Student: What is the target, and where does the binder sit on it?

Tutor: It is bacterial Partition protein C. An antibody Fv covers a site made of two helical stretches and neighbouring loops and strands. All structures and outcomes here come from computation, not measurement.

Student: Here are the sequences, numbered sequentially along each chain rather than by an antibody scheme.

Target: MQNMTLKQLRTTHAVGGLVAAQIIGQGQSFVVTADARTGVRVVLVRNSDGQPRMFSDAETALKLLRNVGFVHVTAELSYWRPEQAEITNKRKAS

Starting design: VH: QVQLVQSGAEVKKPGASVKVSCKGSGYTFTGSLMHWVRQAPGQRLEWIGEIDLFDDKTKYNQKFKGRVTLTVDISASTAYMELSSLRSEDTAVYYCARIGVYDISNNPEDIWGQGTLVTVSS VL: DVVMTQSPLSLPVTPGEPASISCRSSQSLLEQLGINFLIWYLQKPGQSPQLLIHGGSNRASGVPDRFSGSGSGTDFTLKISRVEAEDVGVYYCMQLFSDPSTFGQGTKVEIK

Co-folded model of the target and the binder:
Amino acid sequence: MQNMTLKQLRTTHAVGGLVAAQIIGQGQSFVVTADARTGVRVVLVRNSDGQPRMFSDAETALKLLRNVGFVHVTAELSYWRPEQAEITNKRKAS
Amino acid sequence: QVQLVQSGAEVKKPGASVKVSCKGSGYTFTGSLMHWVRQAPGQRLEWIGEIDLFDDKTKYNQKFKGRVTLTVDISASTAYMELSSLRSEDTAVYYCARIGVYDISNNPEDIWGQGTLVTVSS
Amino acid sequence: DVVMTQSPLSLPVTPGEPASISCRSSQSLLEQLGINFLIWYLQKPGQSPQLLIHGGSNRASGVPDRFSGSGSGTDFTLKISRVEAEDVGVYYCMQLFSDPSTFGQGTKVEIK
């Protein structure tokens, strides 16, 4: 899996190099990935430190992908844990 | 259908400015980049610059440094290219284009405006 | 600037015969993911450019399969297996690898 900044994602999309896009739940957040026409999957990273850009909600991630130009996006929810905050809050109250 | 409709032909004197509009219709206006390209008579296509329709960030061909300004009005679905200090060699057809817009199956396609002839003559 | 050089600049063709257009860039257009940042356009007489090939070798939607793109890095070829009357126009390669984006000189394909 390779890293792409938003600028790289936009330019690779502009040349037709990306064939699919995903939002992938990880804990309470999402990351954005895309599939290159060559078969490589890339992850959207922050330009400042090269770490995956984390989205606290799916809508923001989807708006970013729509603005890049994707009109079909897959959500992967296997590791999305929205209930984690509830469990933590109950333990603090006890 | 997604379309880009440009403003009409213009005749300008050297030293003047021109502002070409590019109005989009359809659901894809807010995605991706808007490119501006020109073609002088009998010459190759020449890239002028681009504007990111999400955050308004621009890049310009250094050949036009200081003379070109790209803007967008999202609420009007319209992009603009302004070229100042016009010279006779700026006579060309000016195009707006959405390069790498994806269709419903995530296949890339392009959308080009019809072109705007700008003639600069004394 | 990345220089894009097309050959030939003029290509008269008999209908039904093949045509081949070369495009060379002064720098490699191959990105680390194996993607070539090269696009082919056709500009028919009196029309805006239309997308034929993206990524060096991928046909755009609605483009007939008689058009094919090949090559990688610095050398690219557009082939038309059997030229038809509707294929007349000027063919351009364009690079999106480096700013400013640049076009080849164009190859004018016409019927003899």
């Amino acid at each position: 899996m390779q890293n792409m900044t938003l600028k790289q994602l936009r330019t690779t999309h502009a040349v037709g190099g990306l064939v699919a896009a995903q939002i992938i739940g990880q804990g309470q957040s999402f990351v954005v990935t895309a599939d290159a026409r060559t078969g490589v999957r890339v992850v959207l990273v922050r330009n400042s430190d090269g770490q995956p850009r984390m989205f606290s909600d799916a809508e923001t991630a989807l708006k970013l992908l729509r603005n890049v130009g994707f009109v079909h996006v897959t959500a992967e929810l296997s590791y999305w844990r929205p209930e984690q905050a509830e469990i933590t809050n109950k333990r603090k109250a006890s | 259908q997604v379309q880009l409709v440009q403003s009409g032909a213009e005749v300008k004197k050297p030293g003047a400015s021109v502002k070409v509009s590019c109005k989009g219709s359809g659901y894809t206006f807010t995605g991706s980049l808007m490119h501006w390209v020109r073609q002088a008579p009998g010459q190759r296509l020449e890239w002028i610059g681009e504007i990111d329709l999400f955050d308004d960030k621009t890049k310009y061909n250094q050949k036009f440094k200081g003379r070109v300004t790209l803007t967008v009005d999202i609420s009007a679905s319209t992009a603009y290219m302004e070229l100042s200090s016009l010279r006779s060699e700026d006579t060309a057809v000016y195009y707006c284009a959405r390069i790498g817009v994806y269709d419903i199956s995530n296949n890339p396609e392009d959308i080009w405006g019809q072109g705007t002839l700008v003639t600069v003559s004394s | 600037d990345v220089v894009m050089t097309q050959s030939p600049l003029s290509l008269p063709v008999t209908p039904g015969e093949p045509a081949s257009i070369s495009c060379r860039s002064s720098q490699s257009l191959l990105e680390q993911l194996g993607i070539n940042f090269l696009i082919w356009y056709l500009q028919k007489p009196g029309q805006s450019p239309q997308l034929l090939i993206h990524g060096g070798s991928n046909r755009a939607s609605g483009v007939p399969d008689r058009f094919s793109g090949s090559g990688s890095g610095t050398d690219f070829t557009l082939k038309i297996s059997r030229v038809e009357a509707e294929d007349v126009g000027v063919y351009y390669c364009m690079q999106l690898f480096s700013d400013p984006s640049t076009f080849g000189q164009g190859t004018k394909v016409e019927i003899k």

Light-chain Asn58, in CDR-L2, rests against target Arg37. Could you check whether N58E gives the target a stronger partner?

Tutor: No, a weaker one is predicted, so the start remains our baseline, the best design so far. Glu58 cannot be placed reliably, leaving it unclear why a seemingly complementary charge fails.

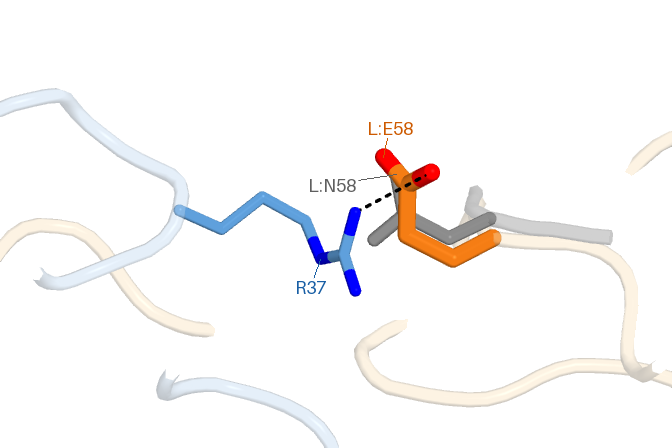
Light-chain N58E beside target Arg37, with the old side chain gray, the new one orange and the target blue. Here and below, any dashes link polar atoms that lie close in one sampled model; the text counts only contacts that most of the models share.

Student: Heavy-chain Asp110, in CDR-H3, has no consistent target contact. Might D110H bind more poorly?

Tutor: No; it is predicted to bind better and becomes the baseline. His110 hydrogen-bonds to the backbone of target Ala14, plausibly adding an anchor.

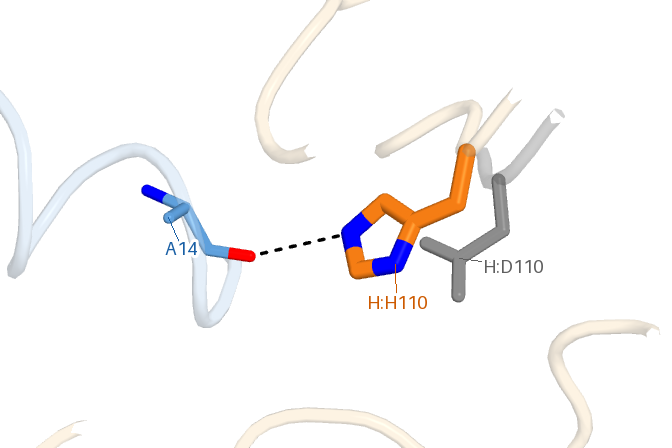
Heavy-chain D110H beside target Ala14.

Student: Light-chain Ile39, in CDR-L1, lies against target Val15. What would you expect from I39Y?

Tutor: Expect much weaker binding. Tyr39 has no reliable modelled position; its ring may be too large for the space beside that valine.

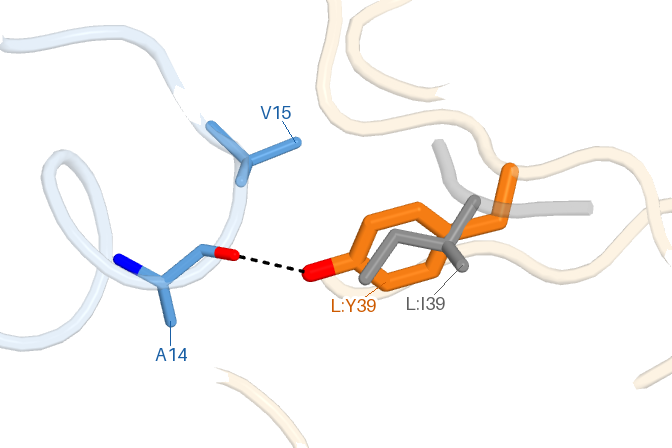
Light-chain I39Y with target Ala14 and Val15.

Student: In CDR-H3, heavy-chain Asp103 grazes target Val71, while heavy-chain Asn106 grazes target Val19 and His72. Does D103E/N106H make a stronger partner?

Tutor: No, a roughly equivalent one is predicted, so the baseline stays. Glu103 still skims Val71, His106 hydrogen-bonds to Val19's backbone, and heavy-chain Ser32 gains a backbone hydrogen bond with target Asn67. The added bonds bring no evident benefit.

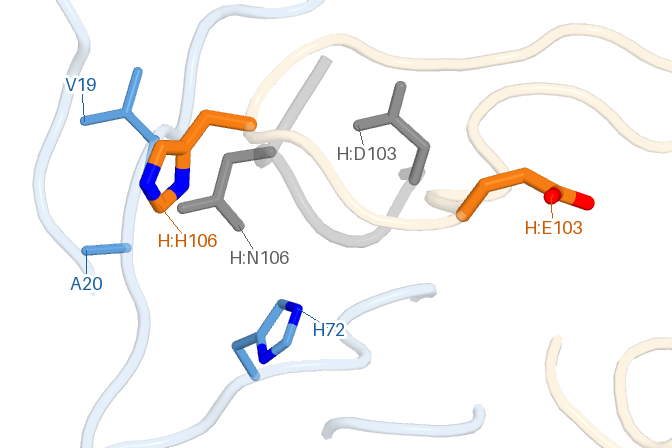
Heavy-chain D103E/N106H with target Val19, Ala20 and His72.

Student: Might heavy-chain N106I, replacing that same lightly touching asparagine, bind more poorly?

Tutor: Yes, poorer binding is expected. Ile106 packs against target Val19, but a branched, nonpolar side chain may suit this loop position badly.

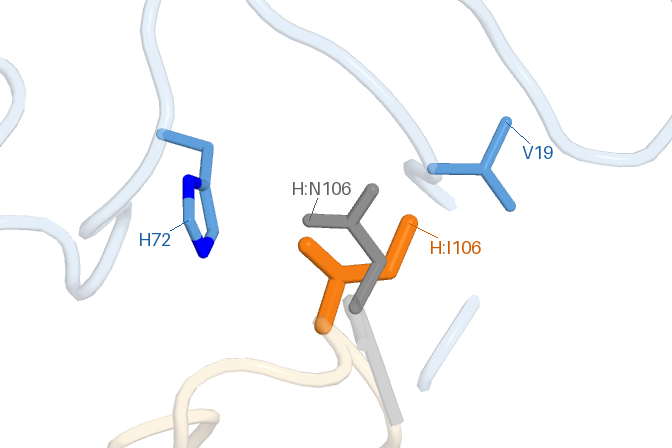
Heavy-chain N106I with target Val19 and His72.

Student: Heavy-chain Leu33, in CDR-H1, just reaches target Arg10. What would you expect from L33S?

Tutor: Expect stronger binding, probably; this becomes the baseline. Ser33 makes no lasting contact, but neighbouring Ser32 gains a backbone hydrogen bond with target Asn67, so the benefit may be indirect.

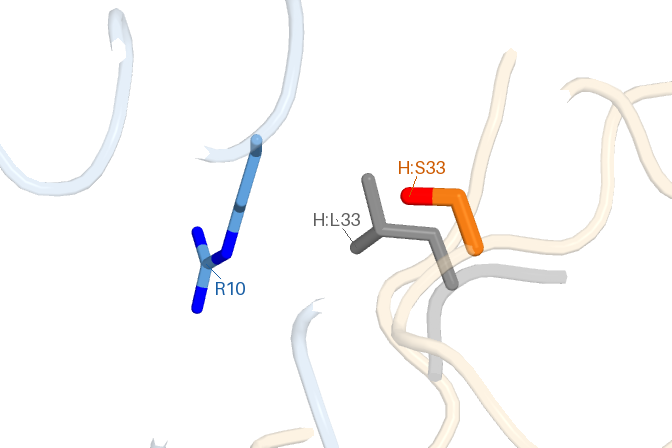
Heavy-chain L33S beside target Arg10.

Student: Light-chain Glu31, in CDR-L1, brushes target Met4. Could you check whether E31D makes a stronger partner?

Tutor: Yes, a stronger one is predicted, and it is carried forward. Asp31 keeps the charge on a shorter side chain and only brushes target Thr12. The contacts don't explain the gain.

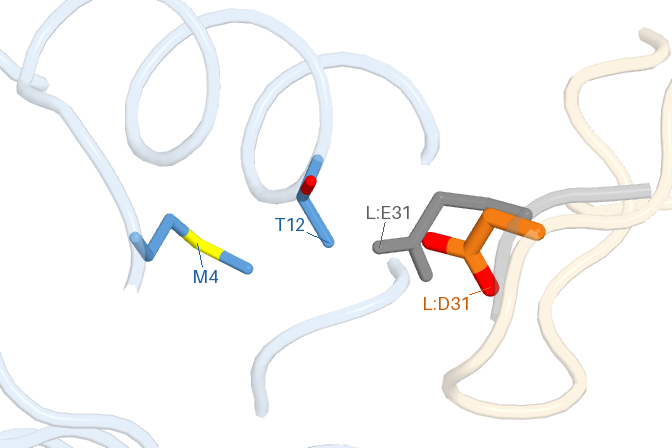
Light-chain E31D with target Met4 and Thr12.

Student: Light-chain Phe37, in CDR-L1, sits against target Thr11, Thr12 and Val15. Might F37Y bind more poorly?

Tutor: Yes, poorer binding is expected. Tyr37 keeps those contacts and hydrogen-bonds to Thr12, while heavy-chain His110 regains its bond to target Ala14. Perhaps stripping water from the hydroxyl costs more than the bonding repays.

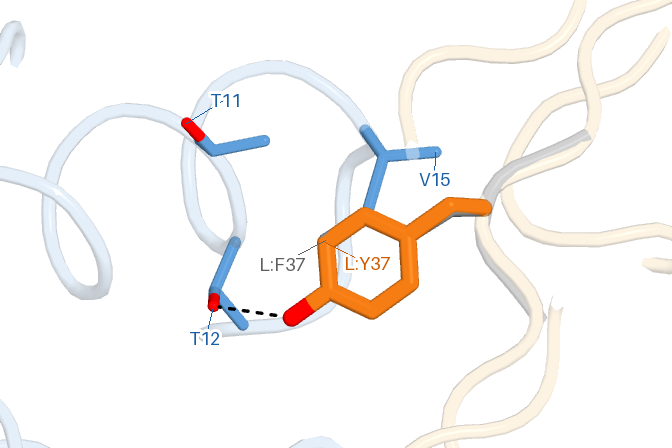
Light-chain F37Y with target Thr11, Thr12 and Val15.

Student: In the current baseline, heavy-chain Asn106 hydrogen-bonds to target Val19's backbone and packs against target Val71 and His72. What would you expect from N106R?

Tutor: Expect weaker binding. Arg106 retains only the His72 contact. Heavy-chain Pro108 settles against target Gly16, but heavy-chain Tyr102 loses its bond to target His13's backbone. The long side chain may displace the loop.

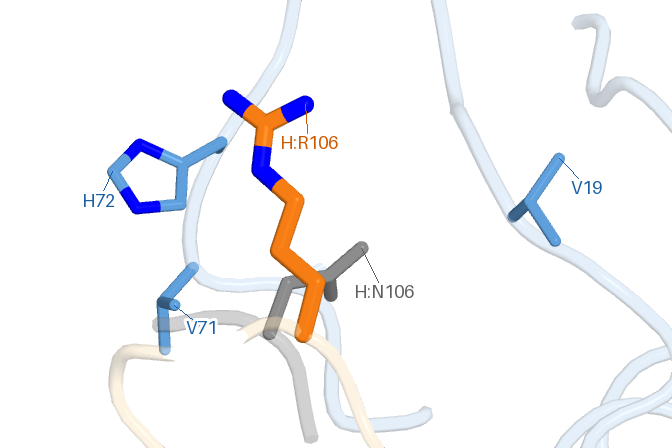
Heavy-chain N106R with target Val19, Val71 and His72.

Student: Heavy-chain Gly100, in CDR-H3, lightly touches target His13, Ala14 and Gly69. Does G100M make a stronger partner?

Tutor: No, a far weaker one is predicted. Met100 presses against Ala14, while heavy-chain Ile104 and Asn106 lose hydrogen bonds to target His72 and Val19, respectively. The added bulk probably pushes the loop out of place.

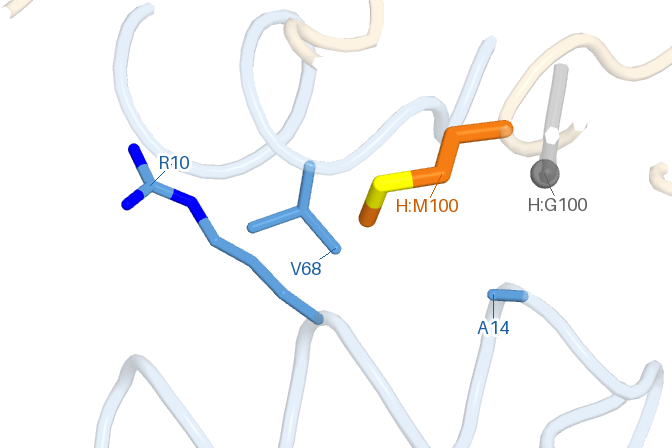
Heavy-chain G100M with target Arg10, Ala14 and Val68.

Student: Heavy-chain Ser32 shares a backbone hydrogen bond with target Asn67, and light-chain Phe37 covers target Thr11, Thr12 and Val15. Might heavy-chain S32R/light-chain F37L bind more poorly?

Tutor: Yes, poorer binding is expected. Arg32 trades its bond for packing against target Gly69, Leu37 loses Thr12, and heavy-chain Ile104 loses its bond to target His72. New hydrogen bonds from light-chain Asp31 and Gln32 to target Thr12 and Asn3 apparently cannot compensate. This trial isolates neither substitution.

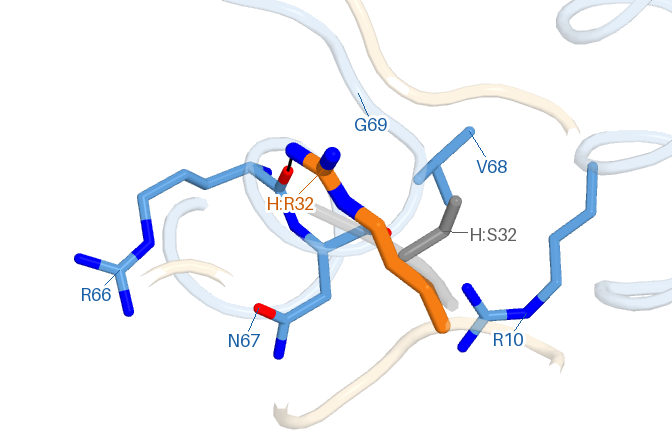
Heavy-chain S32R with target Arg10, Asn67 and Gly69.

Student: Light-chain Ile35, in CDR-L1, lies against target Gly17. What would you expect from I35S?

Tutor: Expect much weaker binding. Ser35 scarcely reaches target Thr12 and Gly17, although heavy-chain Lys59 gains contact with target Lys7. Glycine leaves the target's backbone exposed, and serine is probably too small and polar to cover it.

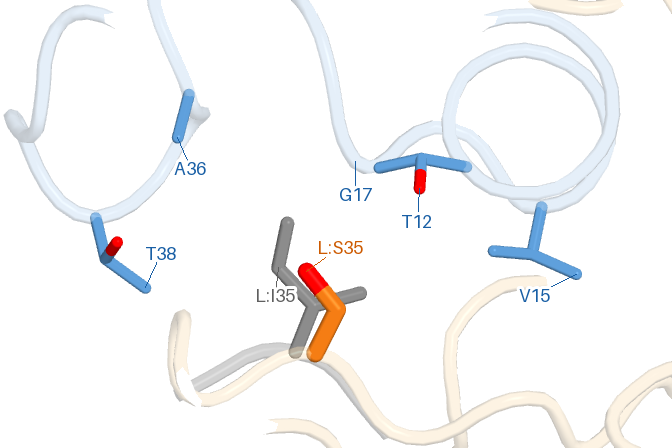
Light-chain I35S with target Thr12, Val15 and Gly17.

Student: Heavy-chain Pro108, in CDR-H3, skims target Gly16. Could you check whether P108F makes a stronger partner?

Tutor: No, a weaker one is predicted. Phe108 packs against target Val15 and Gly16, but heavy-chain Tyr102 loses its bond to target His13's backbone. Proline's rigidity may matter more than extra contact.

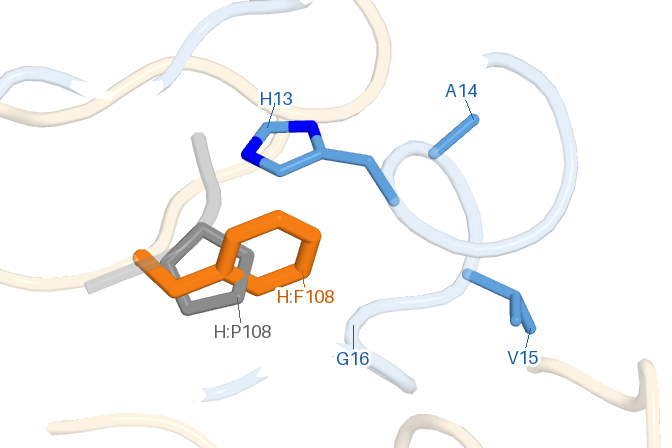
Heavy-chain P108F with target His13, Val15 and Gly16.

Student: Light-chain Gly55, in CDR-L2, has marginal contact with target Val15. Might G55Y bind more poorly?

Tutor: Yes, far poorer binding is expected. Tyr55 forms a backbone hydrogen bond with Val15 and leans on target Arg37, and heavy-chain Gly100 gains a bond to target His13. These gains don't explain the drop; perhaps the loop needs glycine's small size or backbone freedom.

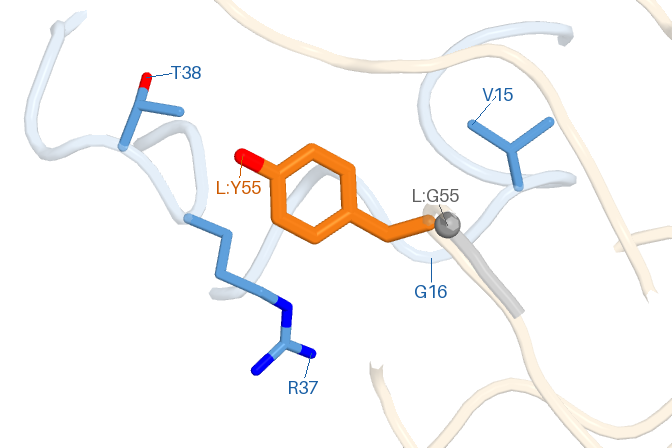
Light-chain G55Y with target Val15 and Arg37.

Student: Heavy-chain Phe54, in CDR-H2, rests on target Asn67. What would you expect from F54R?

Tutor: Expect much weaker binding. Arg54 still meets Asn67, and heavy-chain Pro108 gains packing against target Gly16. The likelier trouble is the lost aromatic face, or positive charge near target Arg10 and Arg66.

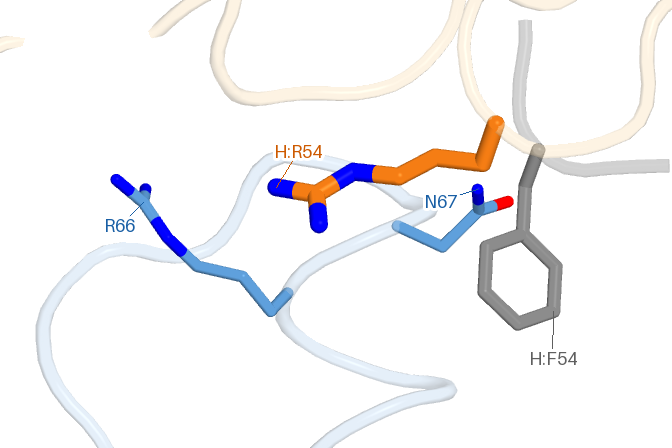
Heavy-chain F54R with target Arg66 and Asn67.

Student: Heavy-chain Ser33 has no stable contact, while heavy-chain Asn106 engages target Val19, Val71 and His72. Does S33L/N106G make a stronger partner?

Tutor: Yes, a stronger one is predicted, and it becomes the baseline. The restored Leu33 packs against target Arg10, while Gly106 only grazes His72. Heavy-chain Thr30 now meets target Gly69 and Val71, and heavy-chain Gly31 forms a backbone hydrogen bond with target Arg66. Since serine was favored at 33 earlier, glycine at 106 may let CDR-H1 settle differently, but the credit belongs to the pair.

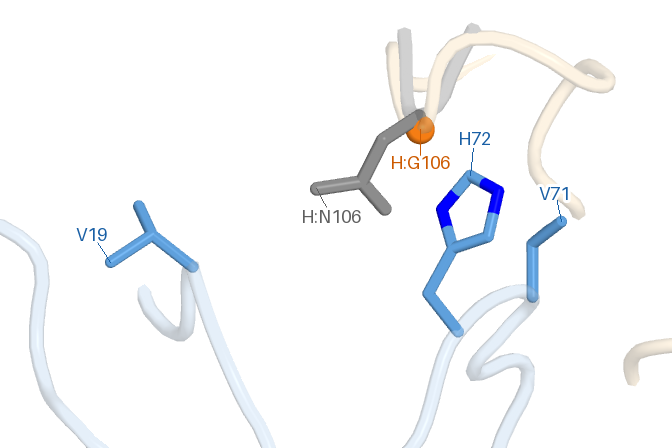
Heavy-chain N106G with target Val19, Val71 and His72.

Student: Which design ranks best overall?

Tutor: That one, with a confidently modelled interface and far better predicted binding than the start. It carries heavy-chain N106G/D110H and light-chain E31D.

Final design: VH: QVQLVQSGAEVKKPGASVKVSCKGSGYTFTGSLMHWVRQAPGQRLEWIGEIDLFDDKTKYNQKFKGRVTLTVDISASTAYMELSSLRSEDTAVYYCARIGVYDISGNPEHIWGQGTLVTVSS VL: DVVMTQSPLSLPVTPGEPASISCRSSQSLLDQLGINFLIWYLQKPGQSPQLLIHGGSNRASGVPDRFSGSGSGTDFTLKISRVEAEDVGVYYCMQLFSDPSTFGQGTKVEIK

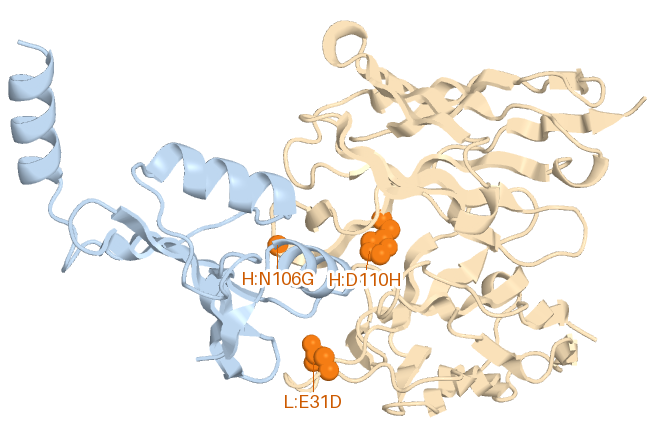
The final complex, with the target pale blue, the binder pale orange and side chains differing from the start as orange spheres.

Student: So what does this target want from a binder?

Tutor: The predictions favor nonpolar cover from the light chain: Ile35, Phe37, Ile39 and Leu96 over the target stretch from Thr11 to Gly17, and light-chain Leu33 against target Met4, Val40 and Val42. In the heavy chain, they favor CDR-H1 backbone bonds to target Arg66 and Asn67, and aromatic Tyr102 on target His13. Acidic heavy-chain Asp52 and light-chain Asp99 pair with target Arg10 and Lys7, respectively.

They also favor the shorter acid at light-chain 31, histidine at heavy-chain 110 and phenylalanine over arginine at heavy-chain 54, though none holds a firm contact in the final model. Heavy-chain Gly106 is favored together with Leu33.

They argue against bulk at heavy-chain Gly100 and Pro108 or light-chain Ile39 and Gly55, isoleucine or arginine at heavy-chain 106, hydroxyls at light-chain 35 and 37, and glutamate at light-chain 58. An extra contact alone is a poor guide to predicted binding here.